Substitutions in a minibinder directed at an ABM domain-containing protein

The target was an ABM domain-containing protein from Actinomycetes.

Target sequence: MILARFKMKSGCKEEFLRLLQPVLEGVAKDPACACVVVHDNPEDAQEIILYEIWKGTVEEFLRVELAKPYRVEYMARMPELIVEKTVEWLAPLSEWASDLTSSEDITISGRGAGPPAEGERRGQ

Starting binder sequence: SIRLELSPDEFLYPELYVSRYLRRDLGISSEPYRMTIRYDPEEGVAYITVRAADGRIVDFEVRPLEN

Folding the sequences together gives this model.
Amino acid sequence: MILARFKMKSGCKEEFLRLLQPVLEGVAKDPACACVVVHDNPEDAQEIILYEIWKGTVEEFLRVELAKPYRVEYMARMPELIVEKTVEWLAPLSEWASDLTSSEDITISGRGAGPPAEGERRGQ
Amino acid sequence: SIRLELSPDEFLYPELYVSRYLRRDLGISSEPYRMTIRYDPEEGVAYITVRAADGRIVDFEVRPLEN
């Protein structure tokens, strides 16, 4: 499990989120990714927080996932956009969730960047 | 602090190479751990601090190799 905090440089938050979008779309299709939630911090408007649940080891994540082609621009631009990044790799003791894929089962992590916009595509 | 020089492609994700150094050279393989990365784009350096689960703190200065 990953908890990542990004402190934005002034005026860079929108561009950071723009570059993050293709990453989110890519990881949403990645079977190694169970969950990603993108958060504002109500106490610090310059901070974005990512809560992430990944299958596999930290070494596999660092070697395989960070090298994915949809991350390249995001990773390359990050030093220009943020002051600081903090990443914690946490060992979960257990995982619990309701069924959030039905009309009454809504997961915050899936709504903004989760399942591909299937409703949009199916509406075509 | 420990100095690492990475190729430009490797510098895109210095976390991997810092993690390898911790494991292979310092014997720090415990999880969980925390990594803080501070960028200085003017100098082209990433300053990385690792807090391992065993309480060790290791600082890195990471630079892209080439021109």

All structures and effects described here were predicted by computation, and none was measured in an experiment.

(1) Y39I was made in the second strand of the starting binder, which served as the first reference. Y39 lay against target P79 and I82 and formed a backbone hydrogen bond with target V83. Predicted affinity was much lower, and tyrosine was retained. Isoleucine kept only the P79 contact. Elsewhere, binder T36 lost its hydrogen bond to target T86, and binder R23 gained a salt bridge to target E59. The shorter, branched side chain probably could not span the nonpolar patch, loosening this end of the strand.

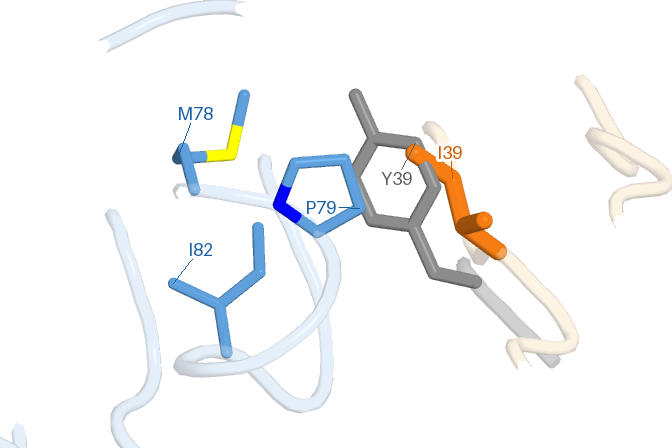
Y39I is shown with the old side chain in gray, the new one in orange and target M78, P79 and I82 in blue. Only one of the repeated predictions is pictured each time, with dashes for its possible hydrogen bonds; the description keeps to bonds found in a majority of the models.

(2) E15R reversed a charge in the binder's second helix, where E15 touched target L66 and formed a salt bridge with target K85. The substitution was predicted to be strongly deleterious and was discarded. The variant could not be placed reliably on the target, so its contacts were unknown. A plausible cause was the exchange of an attraction to K85 for a repulsion.

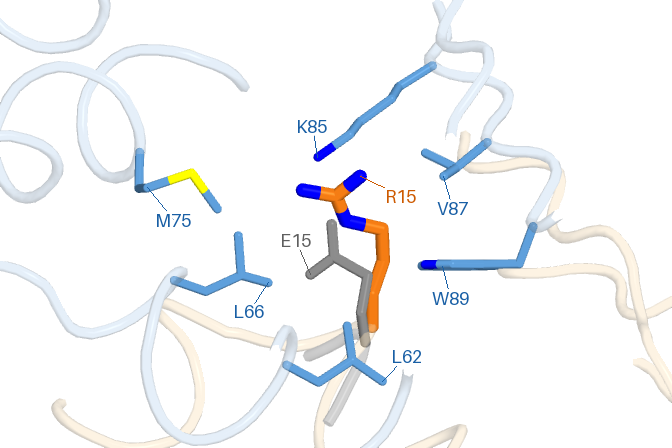
E15R is overlaid on the reference pose, near target L62, L66, M75 and K85.

(3) L16I+P32V+Y33F+T36E altered the binder's second helix, its second strand and the loop before that strand. Binder L16 had contacted target L62 and R63, P32 had grazed target W89, and Y33 had paired with the W89 backbone. Binder T36 had touched target E84 and hydrogen-bonded to target T86. The combination was expected to reduce affinity and was not kept. V32 rested on W89, F33 preserved the backbone bond and binder Y13 reached target M75, but I16 lost R63, and E36 merely lay against T86. The lost contacts, or an added acid near target E84, may have outweighed the gains, although no substitution was tested separately.

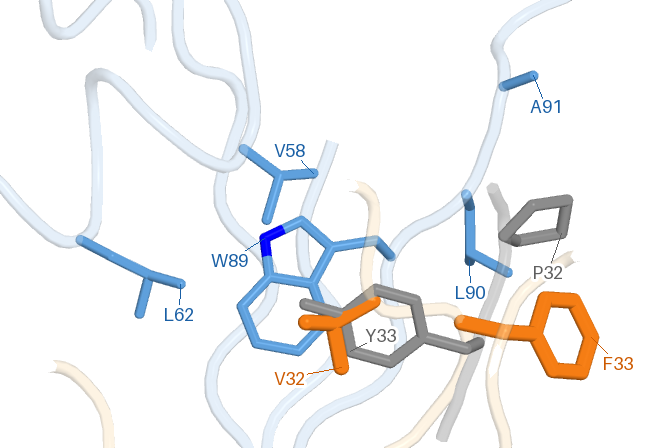
Y33F and P32V are shown with target V58, L62, W89, L90 and A91.

(4) E15K put a lysine in place of the binder glutamate that contacted target L66 and paired with target K85. Predicted affinity fell far below that of the reference, which remained unchanged. No dependable binding geometry emerged. As with arginine, the salt bridge was no longer possible, and a positive charge next to K85 may have added to the cost.

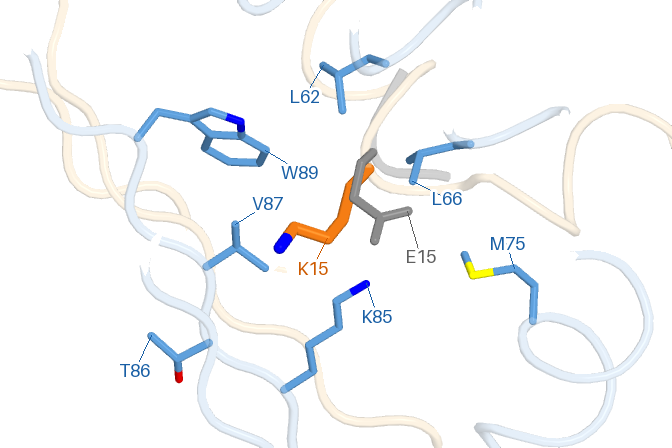
E15K is superimposed on the reference pose, with target residues including L66, K85 and V87.

(5) E15V exchanged the same glutamate, the partner of target L66 and K85, for a small, uncharged side chain. This was expected to reduce affinity sharply, and E15 stayed. The modelled complex was again too uncertain for contacts to be assigned. Because valine carries no charge, repulsion alone could not explain the results at this position. Their common feature, and the likelier cause, was loss of the glutamate and its salt bridge.

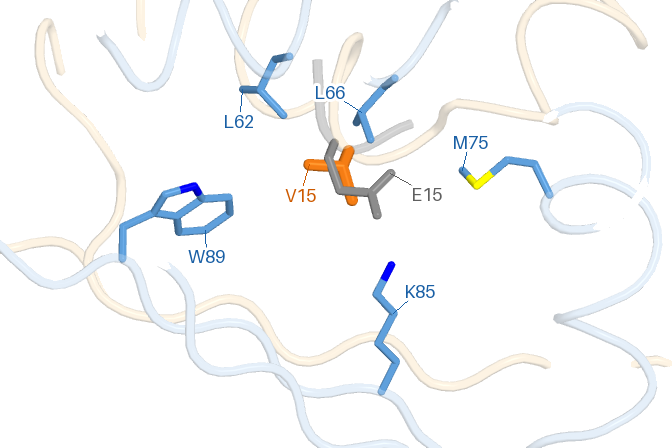
E15V is shown among target L62, L66, M75, K85 and W89.

(6) Y39M introduced a flexible, nonpolar side chain where the binder's tyrosine met target P79 and I82 and paired with the backbone of target V83. The variant had lower predicted affinity and was set aside. Like isoleucine, methionine retained only P79. Binder E15 also lost contact with target L66, while binder R20 formed a salt bridge with target E59. Hydrophobicity alone thus seemed insufficient at position 39, where the broad ring may have helped hold the backbone in place for pairing.

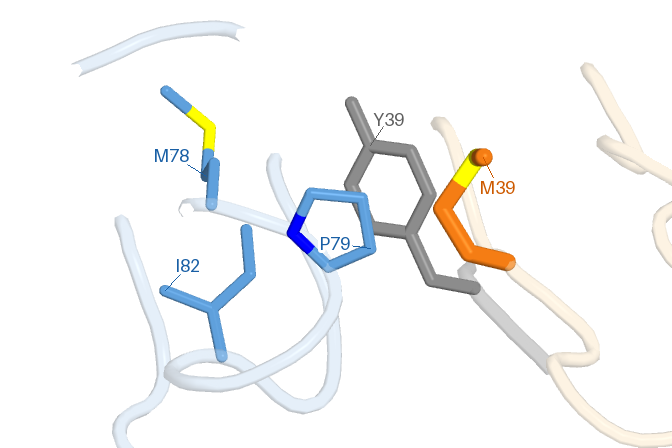
Y39M is shown beside target M78, P79 and I82.

(7) L12A+L16Y+R38D+E43R changed positions spread across the binder. L12 had rested on target A76, L16 on target L62 and R63, and R38 on target E84, whereas E43 had no consistent partner. The set was predicted to be deleterious and was dropped. Y16 kept both contacts and R43 gained none, but A12 only brushed target M75, D38 brought a negative charge close to E84, and binder T36 lost its hydrogen bond to target T86. Charge repulsion and reduced packing at position 12 were both reasonable explanations, and they could not be separated.

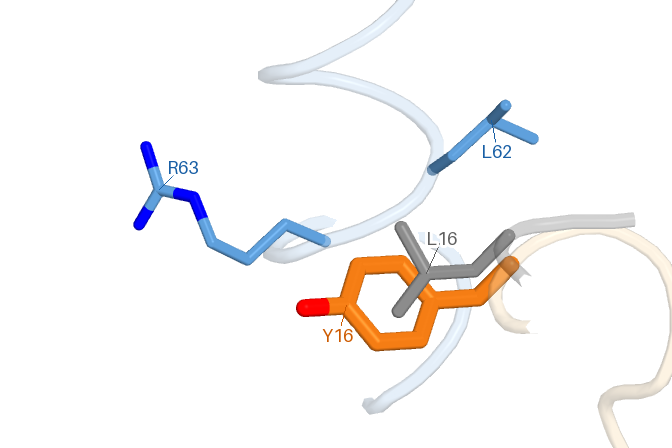
L16Y is shown with target L62 and R63.

(8) Y33R replaced the binder tyrosine whose backbone was hydrogen-bonded to that of target W89. Predicted affinity was higher, and the variant became the reference. R33 preserved the bond, and the neighbouring binder residue P32 now settled against W89. The arginine side chain had no evident partner of its own, so the contacts explained the gain only in part. A small adjustment of the adjoining loop may have contributed.

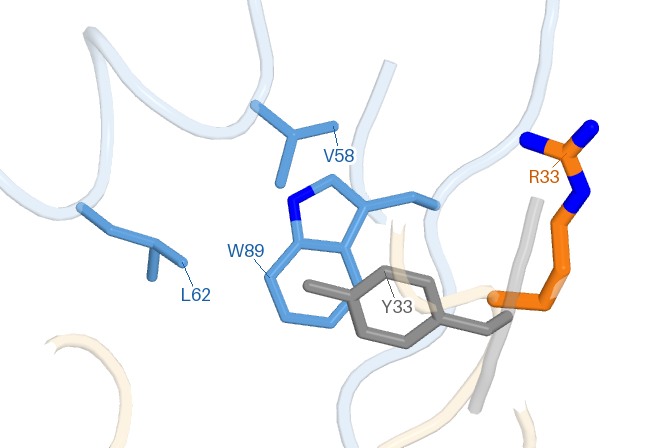
Y33R is shown near target V58, L62 and W89.

(9) S19Y enlarged a residue in the binder's second helix that had made only glancing contact with target L62. The substitution was expected to enhance affinity and joined Y33R in the reference. Y19 lay across V58, E59 and L62 of the target helix. Its ring probably covered surface that serine was too small to reach, including the nonpolar valine and leucine side chains and the aliphatic part of the glutamate.

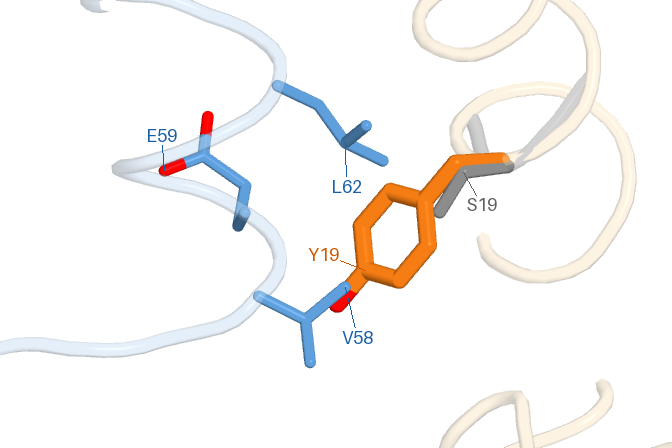
S19Y is shown with target V58, E59 and L62.

(10) F11Y added a hydroxyl group to a residue in the binder's first helix that had no persistent contact with the target. The change was predicted to be neutral and was not adopted. Y11 likewise stayed out of the interface, which presumably left this conservative exchange with little to influence.

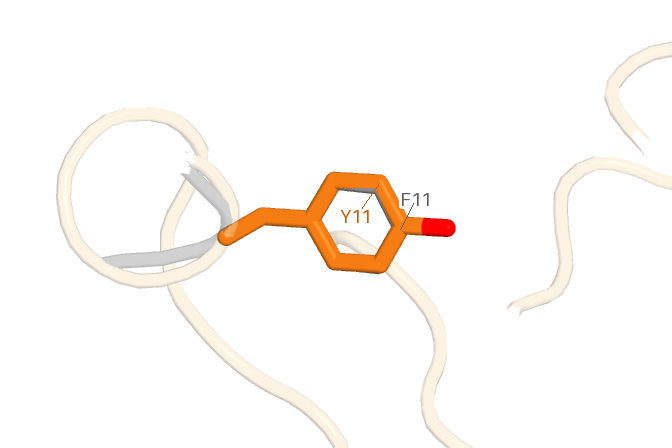
F11Y is shown with no target residue near enough to be drawn.

(11) P41T altered the loop after the binder's second strand, where proline lightly touched target K9 and P79. Predicted affinity was essentially unchanged, and the reference stood. T41 made fuller contact with P79, but this small addition at the edge of the interface apparently counted for little.

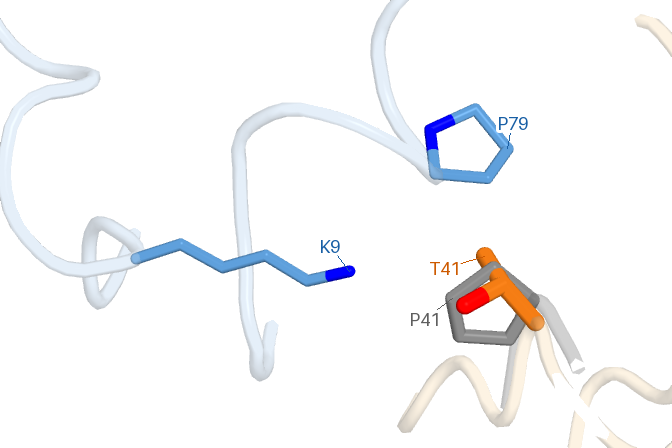
P41T is shown next to target K9 and P79.

(12) E31D shortened an acidic binder loop residue that was in marginal contact with target V58. No appreciable effect on affinity was expected, and E31 was retained. D31 sat against V58 and preserved the charge. A short, charged side chain probably had little to gain from a nonpolar neighbour.

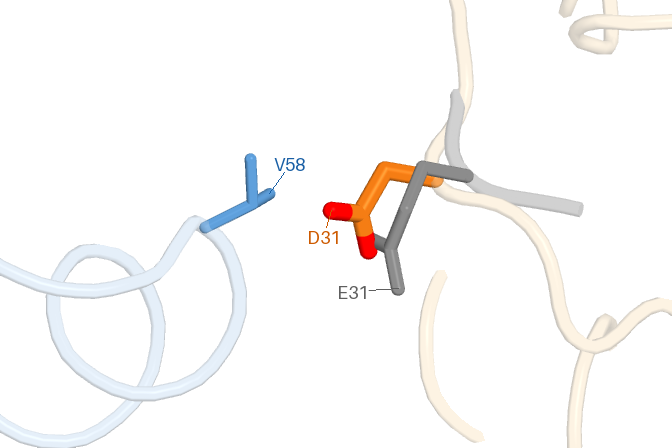
E31D is shown beside target V58.

(13) L12R+L16R+Y19E+V62A placed charges on the binder's helices and trimmed a residue in its fourth strand. In the reference, L12 contacted target M75 and A76, L16 contacted target L62 and R63, and Y19 covered target V58, E59 and L62. Binder V62 had no stable contact with the target. The variant was predicted to be highly deleterious and was not carried forward. R12 lost M75 and E19 lost V58, while R16 kept both neighbours. Binder Y13 exchanged target A67 for M75, and binder E31 met V58. Charged groups probably suited this partly hydrophobic surface poorly, especially R16 beside target R63 and E19 beside target E59, but their individual effects were unresolved.

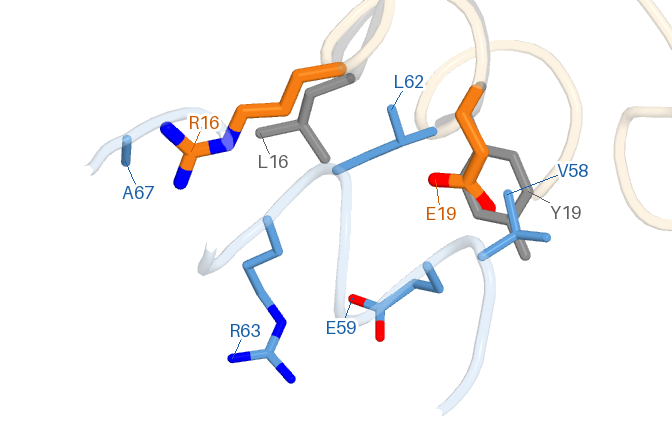
L16R and Y19E are shown with target V58, E59, L62, R63 and A67.

(14) Y19I substituted a branched aliphatic side chain for the binder ring that spanned target V58, E59 and L62. Predicted affinity was lower, so Y19 remained. I19 reached only L62, and binder E15 lost its contact with target L66, although binder E31 now touched V58. Together with S19Y, this suggested that position 19 depended on the reach and flat surface of the ring, beyond simple hydrophobicity.

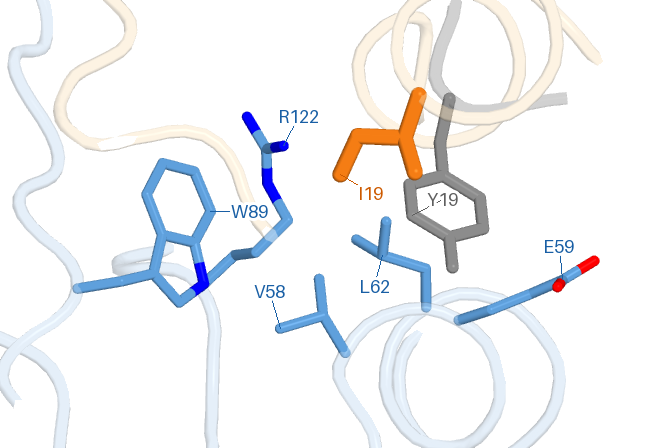
Y19I is shown with target residues including V58, E59 and L62.

(15) L16F placed an aromatic ring at the binder position that lay against target L62 and R63. The substitution was predicted to be neutral, and the reference was kept. F16 had the same partners as leucine, and binder R20 was no longer near the like-charged target R63. The site appeared to accommodate a ring without gaining from it, and separating the arginines brought no evident net benefit.

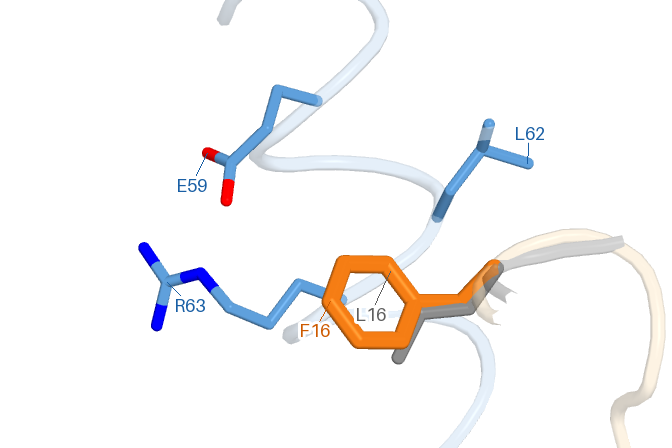
L16F is shown near target E59, L62 and R63.

(16) P32F replaced the binder loop proline that rested on target V58 and W89. This was expected to reduce affinity, and proline was retained. F32 touched the same residues, so the contacts did not account for the loss. Proline restricts the backbone and may have held the loop in a shape suited to the strand pairing that began at the next residue.

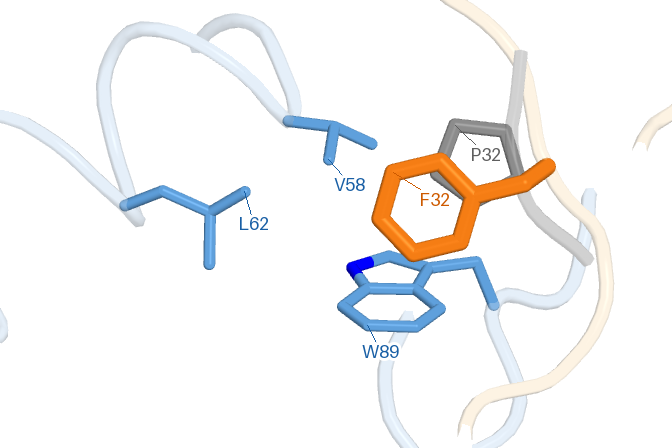
P32F is shown with target V58, L62 and W89.

(17) F11Y+Y13R+L16Y+T36V combined changes in and between the binder's helices with one in its second strand. F11 had no regular target contact, Y13 lay on target L66 and A67, L16 on target L62 and R63, and T36, in this reference, only on target E84. The combination was predicted to be beneficial and became the reference. R13 kept L66 and A67 and added a hydrogen bond to the backbone of R63. Y16 and V36 retained their predecessors' partners, Y11 remained outside the interface, and binder R20 no longer lay close to R63. The new hydrogen bond was a plausible contributor, given that F11Y and the related L16F had each been predicted to be neutral, but no variant isolated Y13R, L16Y or T36V.

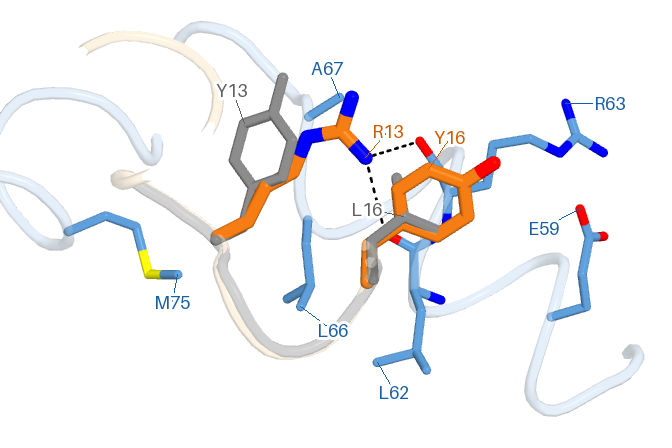
Y13R and L16Y are shown with target residues including L62, R63, L66 and A67.

Variant 17 was the best design overall. It carried F11Y+Y13R+L16Y+S19Y+Y33R+T36V relative to the starting binder, its predicted affinity was much higher than at the start, and its interface was modelled with confidence.

Final binder sequence: SIRLELSPDEYLRPEYYVYRYLRRDLGISSEPRRMVIRYDPEEGVAYITVRAADGRIVDFEVRPLEN

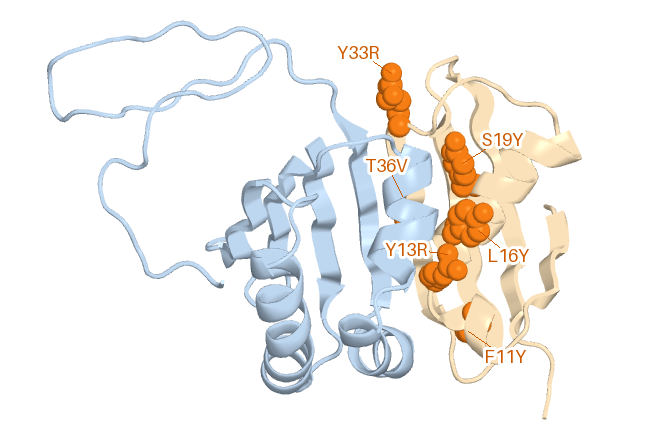
The final complex is shown with the target in pale blue, the binder in pale orange and the side chains that differ from the start as orange spheres.

Overall, the predictions favored a binder that paired with the target's strand while covering the adjacent helices. Binder residues 33, 35, 37 and 39 formed backbone hydrogen bonds with target W89, V87, K85 and V83, respectively, and binder R34 added a salt bridge to target E88. At the ends of this binder strand, tyrosine was preferred to isoleucine or methionine at position 39, arginine to tyrosine at 33, and proline to phenylalanine at 32.

On the binder's helical side, the predictions favored glutamate at position 15, opposite target K85, and a large aromatic residue at 19, across target V58, E59 and L62. Position 16 accepted leucine or an aromatic ring. Leucine at 12, against target M75 and A76, and arginine at 13, reaching the backbone of target R63, were supported only by combined substitutions. The changes tried at peripheral positions 11, 31 and 41 made little difference. The predictions argued against removing the E15 carboxylate or replacing the rings at 19 and 39 with aliphatic side chains. Less directly, they also disfavored charges at binder positions 12, 16 and 19, and acidic residues at 36 or 38 near target E84.